The target was a BrnT family toxin from Hyphomicrobiales.

Target sequence: MTVVSGFLWDQGNWPECGKHSLSQTEIESLFEIGPSIYPDPSEHEERLRAIGKTDSGRYAFVVFVLREVDGALWIRPISARFMHAKEIRHYEQG

Starting nanobody, numbered sequentially along the chain: QVQLVESGGGLVQAGGSLRLSCAASGSNSILLVMGWYRQAPGKQRELVAAITYTGRTDYADSVKGRFTLSRDNAKNTVYLQMNSLKPEDTAVYYCNVGRGRDYWGQGTQVTVSS

The two are predicted to dock like this:
């Protein structure tokens, strides 16, 4: 019984999503470890942002959407990058 | 840091109802999936129900039609309405975020007498 089934990768988001040196596996690791998730303020109404550590221990920032396929929920990453110190401090404060 | 607080458990006769609540606090993060697991003595912990941020629900077969899970995204709170309770529903019910892995509440006892 699975509510989130995994990740969607296709020609529309890969390799573009990895252009800042994150692999699919490292991006996925952010979600497995347990990120903080917020609405993405850009106008794409369905977009969310995830912030947290990846399995390399670095903080990453991933914009993503949720997709429902056959009654199961999937994460579709859109963009990903590592965070710099100013962003990390802001995130850690609250 | 996310803290999970369960409430609403208790003793009820078969056929009765209970409503469990779980509030997540300490973070403004969206919790993509929140849910309930239960564990009876001598058994493995099992999924009861889960709900996504978008409102999609999934239920264990043993509770479909009797239990209803809902969530209030603004309060990061989920509610489990348990109707038509049976003695086999007796267990400690645990709230969880992260698909059964990362954060668990302390648990709330539900006891259904025959």
């Amino acid at each position: 019984m699975t509510v989130v089934s995994g990740f969607l990768w296709d020609q529309g988001n890969w390799p573009e999503c990895g252009k800042h040196s994150l692999s699919q596996t490292e991006i996925e690791s952010l979600f497995e470890i347990g990120p903080s998730i917020y609405p993405d303020p850009s106008e794409h109404e369905e977009r969310l942002r995830a912030i947290g550590k990846t399995d390399s221990g670095r903080y990453a920032f991933v914009v993503f959407v949720l997709r429902e396929v056959d009654g199961a929920l999937w994460i579709r990453p859109i963009s990903a990058r590592f965070m710099h110190a100013k962003e990390i401090r802001h995130y850690e404060q609250g | 840091q996310v803290q999970l607080v369960e409430s609403g458990g208790g003793l009820v006769q078969a056929g009765g109802s209970l409503r469990l609540s779980c509030a997540a606090s300490g973070s403004n993060s969206i919790l993509l999936v929140m849910g309930w697991y239960r564990q009876a003595p001598g058994k493995q912990r099992e999924l009861v129900a889960a709900i996504t941020y978008t409102g999609r629900t999934d239920y264990a077969d043993s509770v479909k039609g009797r239990f209803t899970l809902s969530r209030d995204n603004a309060k990061n709170t989920v509610y489990l309405q348990m109707n038509s309770l049976k003695p086999e529903d007796t267990a400690v019910y645990y709230c969880n975020v992260g698909r059964g892995r990362d954060y668990w509440g302390q648990g709330t006892q539900v006891t259904v007498s025959s």

All structures and binding outcomes described here were computed, and none was measured.

The first variant combined Ile30Tyr and Val33Tyr in the nanobody's CDR1. Ile30 had formed a backbone hydrogen bond with target Ile37 and lain against Ile37, Tyr38 and Pro39, while Val33 grazed target Val4. The pair was predicted to diminish binding. No reliable pose emerged, perhaps because one or both rings crowded the target.

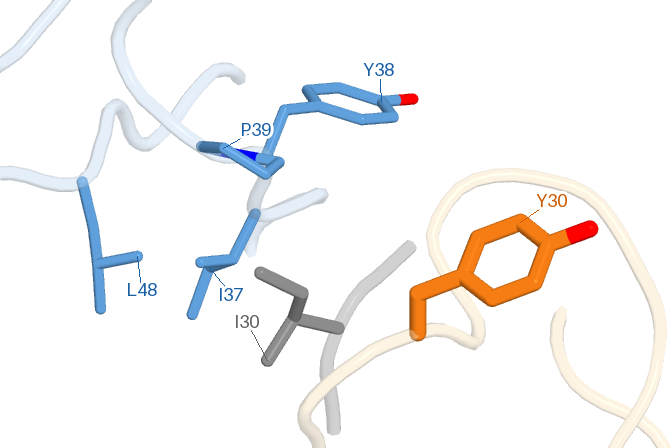
Ile30Tyr overlaid on the parent pose near Ile37, Tyr38 and Pro39, with the old side chain gray, the new one orange and target residues blue. Here and below, any dashes link polar atoms that lie close in one sampled model; a bond that most other predictions lack is treated as absent in the text.

Ser29Trp in CDR1 was paired with Arg56Thr in CDR2. Ser29 had rested on target Ser36 and hydrogen-bonded to the Ile37 backbone; Arg56 had formed a salt bridge with target Glu68. Computed binding went down, and the complex could not be modelled with confidence. Either the bulk of tryptophan or the lost charge could have been responsible.

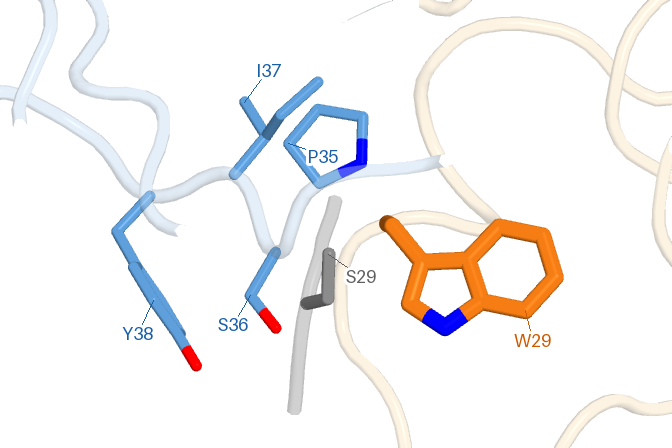
Ser29Trp overlaid on the parent pose near target Ser36 and Ile37.

Thr52Ser altered a CDR2 residue that lay against target Leu73, and the accompanying Gly98Tyr a CDR3 residue with no steady contact. The modelled interface improved greatly, and this variant became the parent sequence. Ser52 only skimmed target Thr2 and Leu73, but Tyr98 settled against Val4, and binder Arg99 gained a hydrogen bond to the target's Pro35 backbone. Burial of nonpolar surface by the ring was a plausible reason, although neither replacement was tested alone.

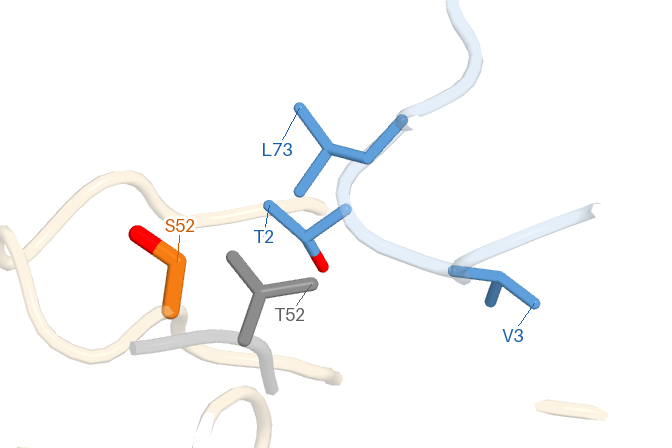
Thr52Ser beside target Thr2, Val3 and Leu73.

Arg101Asn shortened a CDR3 side chain that had leaned on target Gly34. It was predicted to boost binding and was carried forward. Asn101 lay lightly along target residues Phe31 to Gly34. Binder Leu47 gained contact with target Val3, while binder Val33 and Asp58 lost contacts with target Thr2 and Met1, respectively. A compact polar group may have suited the backbone near position 101 better than a long, charged one.

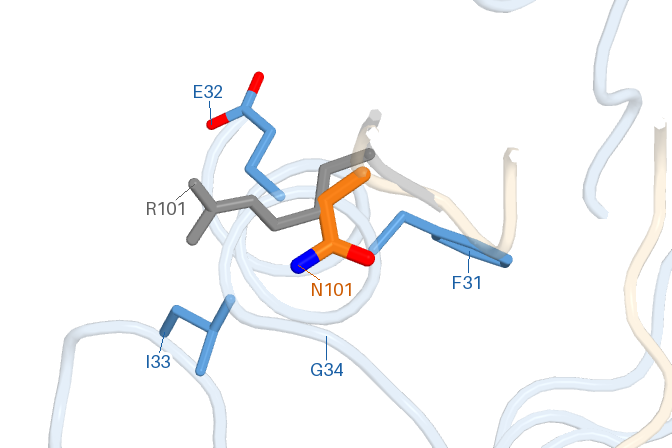
Arg101Asn beside target Phe31, Glu32, Ile33 and Gly34.

Ile30Phe and Tyr98Pro changed the binder residues that met, respectively, the target's Ile37 to Pro39 strand and its Val4 and Ile75. Computed binding fell sharply, leaving no dependable pose. Proline removed the aromatic ring and could have distorted CDR3, but phenylalanine may also have fitted poorly against the strand.

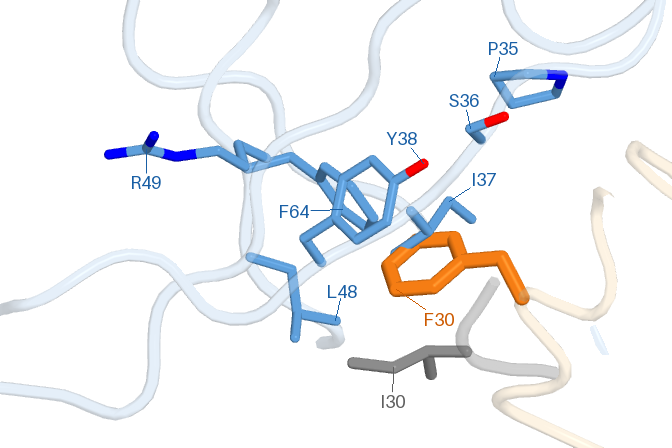
Ile30Phe overlaid on the parent pose near target Ile37, Tyr38 and Leu48.

Val33Ser changed a CDR1 residue that now sat against target Val3. It was predicted to impair binding severely. Serine scarcely reached Val3, and binder Leu47 and Tyr98 lost their contacts with target Val3 and Ile75, respectively. The valine's methyl groups had probably helped hold a small hydrophobic cluster together.

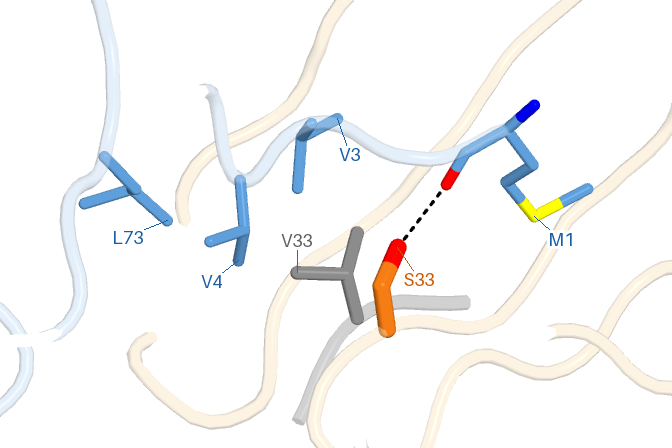
Val33Ser beside target Met1, Val3, Val4 and Leu73.

In CDR2, Tyr53Leu replaced a ring that only brushed target Leu48. The modelled interface deteriorated. Leucine actually made fuller contact with Leu48, but binder Leu47, Tyr98 and Arg99 parted from target Val3, Ile75 and Ile37, respectively. The local gain apparently came at the cost of the wider fit.

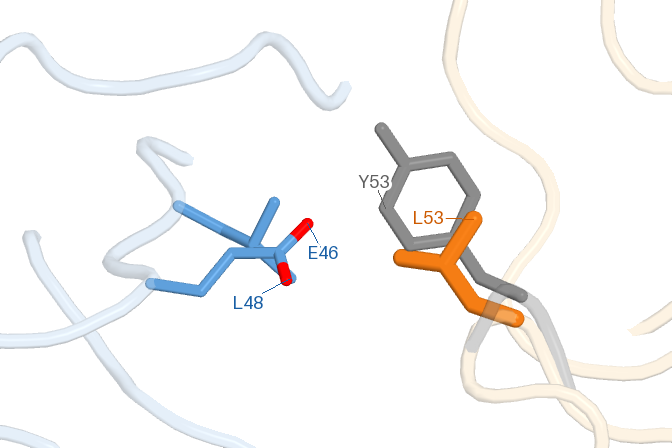
Tyr53Leu beside target Glu46 and Leu48.

Asn101Leu exchanged the amide lying loosely along target Phe31 to Gly34 for a hydrocarbon of similar size. Computed binding went down. Leucine kept the same faint contacts; binder Tyr37 gained target Met1, and binder Leu47 lost target Val3. Since size had changed little, the loss of polarity was the likelier cause.

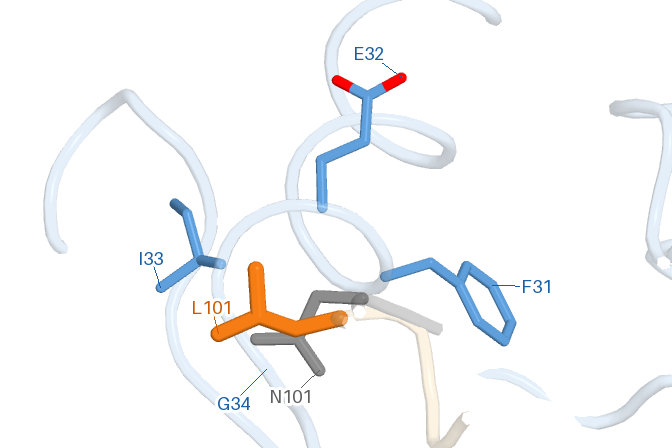
Asn101Leu beside target Phe31, Glu32, Ile33 and Gly34.

Asp58Glu lengthened an acidic CDR2 residue in marginal contact with target Val3 and Gly71. Predicted binding stayed about the same, and the parent sequence was retained. Glutamate still grazed Val3, so the extra reach seemed to find no new partner.

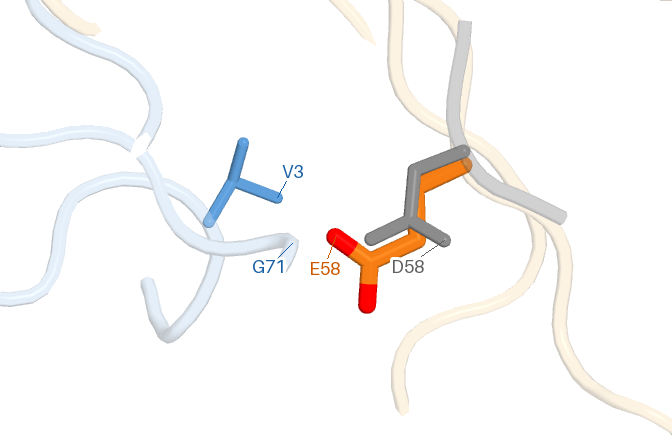
Asp58Glu beside target Val3 and Gly71.

Ala50Leu and Gly100Asn enlarged two small residues. Ala50, in CDR2, had abutted target Val3, and Gly100, in CDR3, had skimmed target Phe31, Glu32 and Pro35. Together they were predicted to diminish binding greatly. The model found no convincing pose, suggesting that at least one site lacked room.

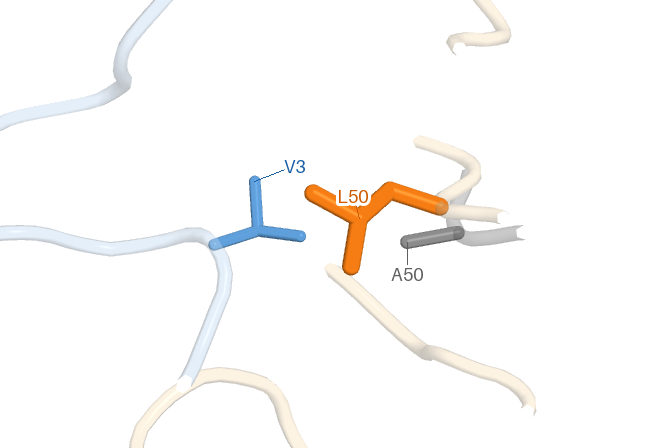
Ala50Leu overlaid on the parent pose near target Val3.

Asn101Phe put an aromatic ring in place of the amide beside target Phe31 to Gly34. The modelled interface deteriorated markedly. The ring made only faint contact with Phe31 and Glu32, and binder Leu47, Tyr98 and Arg99 again lost target Val3, Ile75 and Ile37. As with leucine, a nonpolar group appeared ill suited here, and the added bulk may have shifted the nanobody.

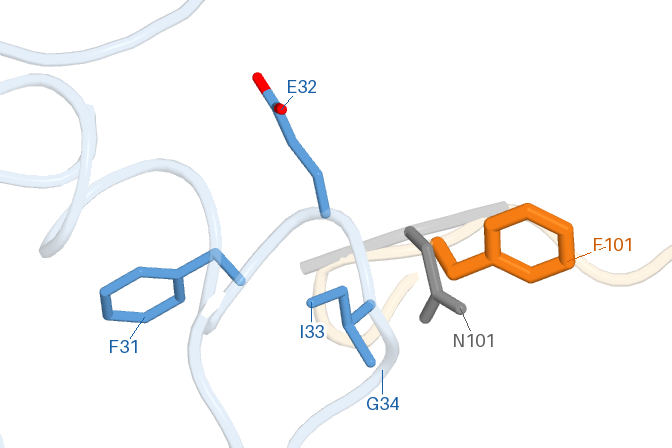
Asn101Phe beside target Phe31, Glu32, Ile33 and Gly34.

Val33Thr and Tyr53Thr were introduced together, at the binder residues resting on target Val3 and brushing target Leu48. Computed binding dropped steeply, and no trustworthy pose remained. Threonine kept valine's shape but added a hydroxyl at a nonpolar contact, and at position 53 it removed the ring. Both echoed earlier unfavorable replacements, though their shares could not be separated.

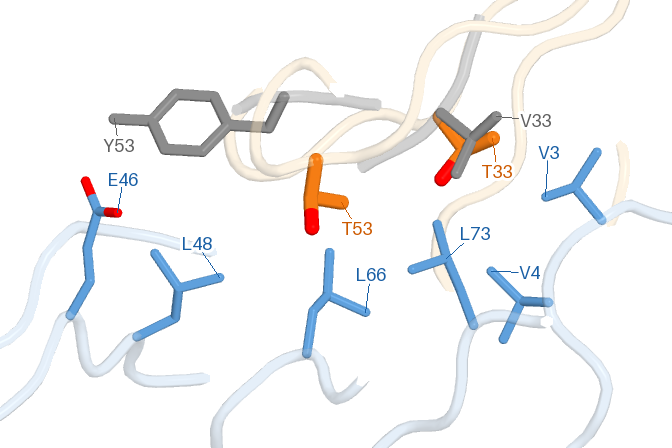
Tyr53Thr and Val33Thr overlaid on the parent pose near target Val3, Val4, Leu48 and Leu66.

Ser52His and Gly100Ala changed binder residues in light contact with, respectively, target Leu73 and target Phe31, Glu32 and Pro35. The combination was predicted to impair binding severely. His52 pressed against Val3 and Leu73, but Ala100 held no steady contact, and binder Arg99 lost target Ile37. A polar ring may have been awkward among aliphatic residues, or CDR3 may have needed glycine's flexibility.

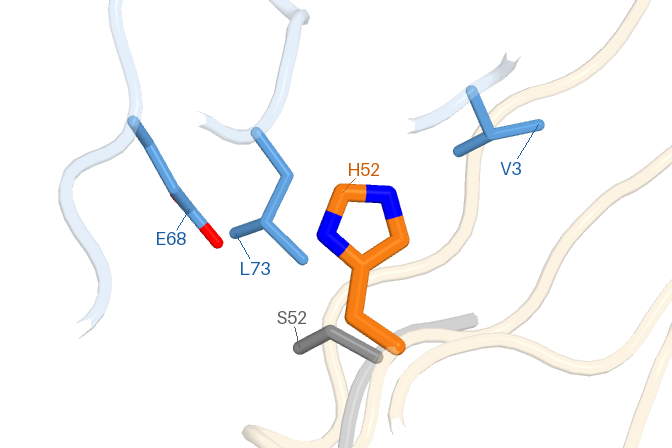
Ser52His beside target Val3, Glu68 and Leu73.

Leu32Ser in CDR1 came with Arg56Asn. Leu32 had nestled among target Ile37, Phe64 and Leu66. Arg56, besides its salt bridge to target Glu68, had contacted Leu73 and hydrogen-bonded to the Gly71 backbone. Computed binding went far down, with no reliable placement of the nanobody. Giving up a hydrophobic anchor and a charge pair at once probably explained the size of the loss.

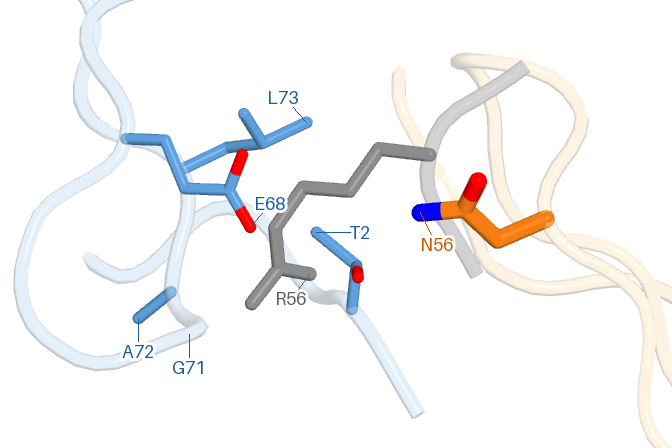
Arg56Asn beside target Glu68, Gly71 and Leu73.

Ser52Ile was combined with Arg99Tyr. Ser52 had scarcely met target Leu73, whereas Arg99 had lain against target Ile37 and hydrogen-bonded to the Pro35 backbone. The modelled interface improved, and both replacements entered the parent sequence. Ile52 fitted against Thr2 and Leu73, while Tyr99 only grazed Pro35 and Ile37. Binder Tyr53 gained target Leu66, and binder Asp58 bonded to the Thr2 backbone. Binder Leu47 moved from target Val3 to Met1, and Arg56 lost its Gly71 bond and some contact with Glu68. Better nonpolar contact at position 52 was a reasonable explanation, but its effect was not isolated.

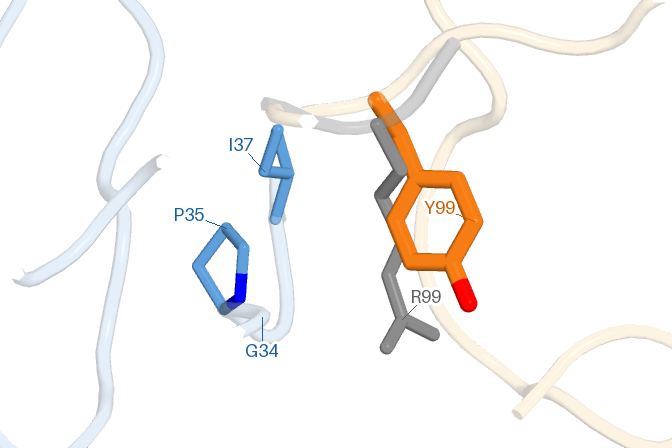
Arg99Tyr beside target Gly34, Pro35 and Ile37.

Arg56Lys replaced the binder residue that now hydrogen-bonded to target Thr2 and paired with Glu68. Computed binding was essentially unchanged, so arginine stayed. Lysine kept the salt bridge without the Thr2 bond, suggesting that the charge mattered more.

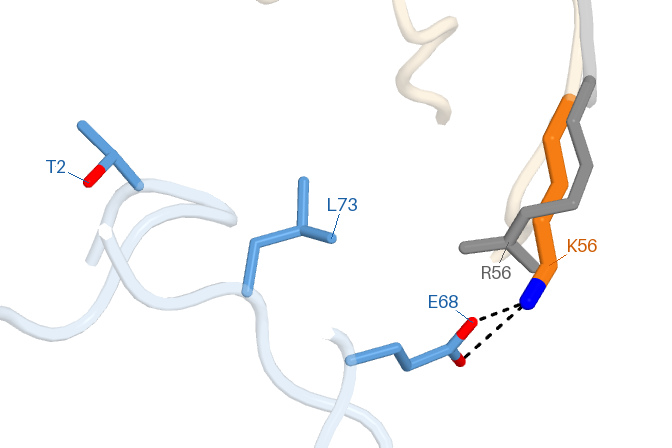
Arg56Lys beside target Thr2, Glu68 and Leu73.

The best design carried Thr52Ile, Gly98Tyr, Arg99Tyr and Arg101Asn. It was predicted to bind far better than the starting nanobody, with moderate confidence in the modelled interface.

Final sequence: QVQLVESGGGLVQAGGSLRLSCAASGSNSILLVMGWYRQAPGKQRELVAAIIYTGRTDYADSVKGRFTLSRDNAKNTVYLQMNSLKPEDTAVYYCNVYYGNDYWGQGTQVTVSS

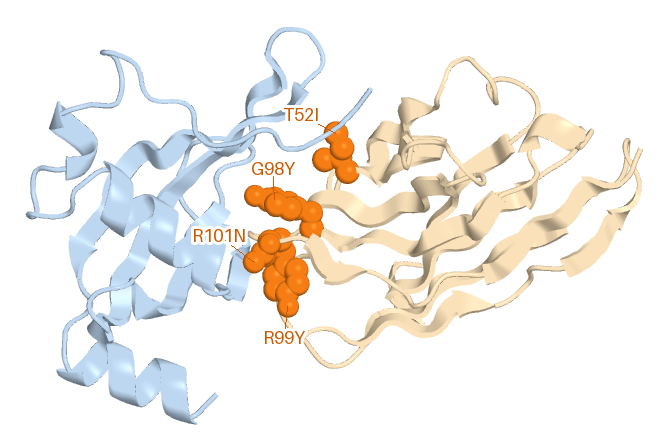
The final complex, with the target pale blue, the binder pale orange and side chains that differ from the start as orange spheres.

The predictions favored a binder that met the target's Ser36 to Pro39 strand with Ser29 and Ile30, both hydrogen-bonded to the Ile37 backbone, and that placed Leu32 against target Ile37, Phe64 and Leu66. Further nonpolar contact came from binder Leu47 at target Met1, Ile52 at Leu73, Tyr53 at Leu48 and Leu66, and Tyr98 at Val4 and Ile75. The preferred polar partners were a positive charge at binder position 56 for target Glu68, an acid at 58 near Thr2, and asparagine at 101, which in the final model bonded to the target's Glu32 backbone.

Single replacements argued against serine at binder position 33, leucine at 53 and hydrophobic side chains at 101. On the weaker evidence of paired replacements, the predictions also disfavored rings at 29 and 30, serine at 32, histidine at 52, loss of the charge at 56, proline at 98, and enlargement of Ala50 or Gly100.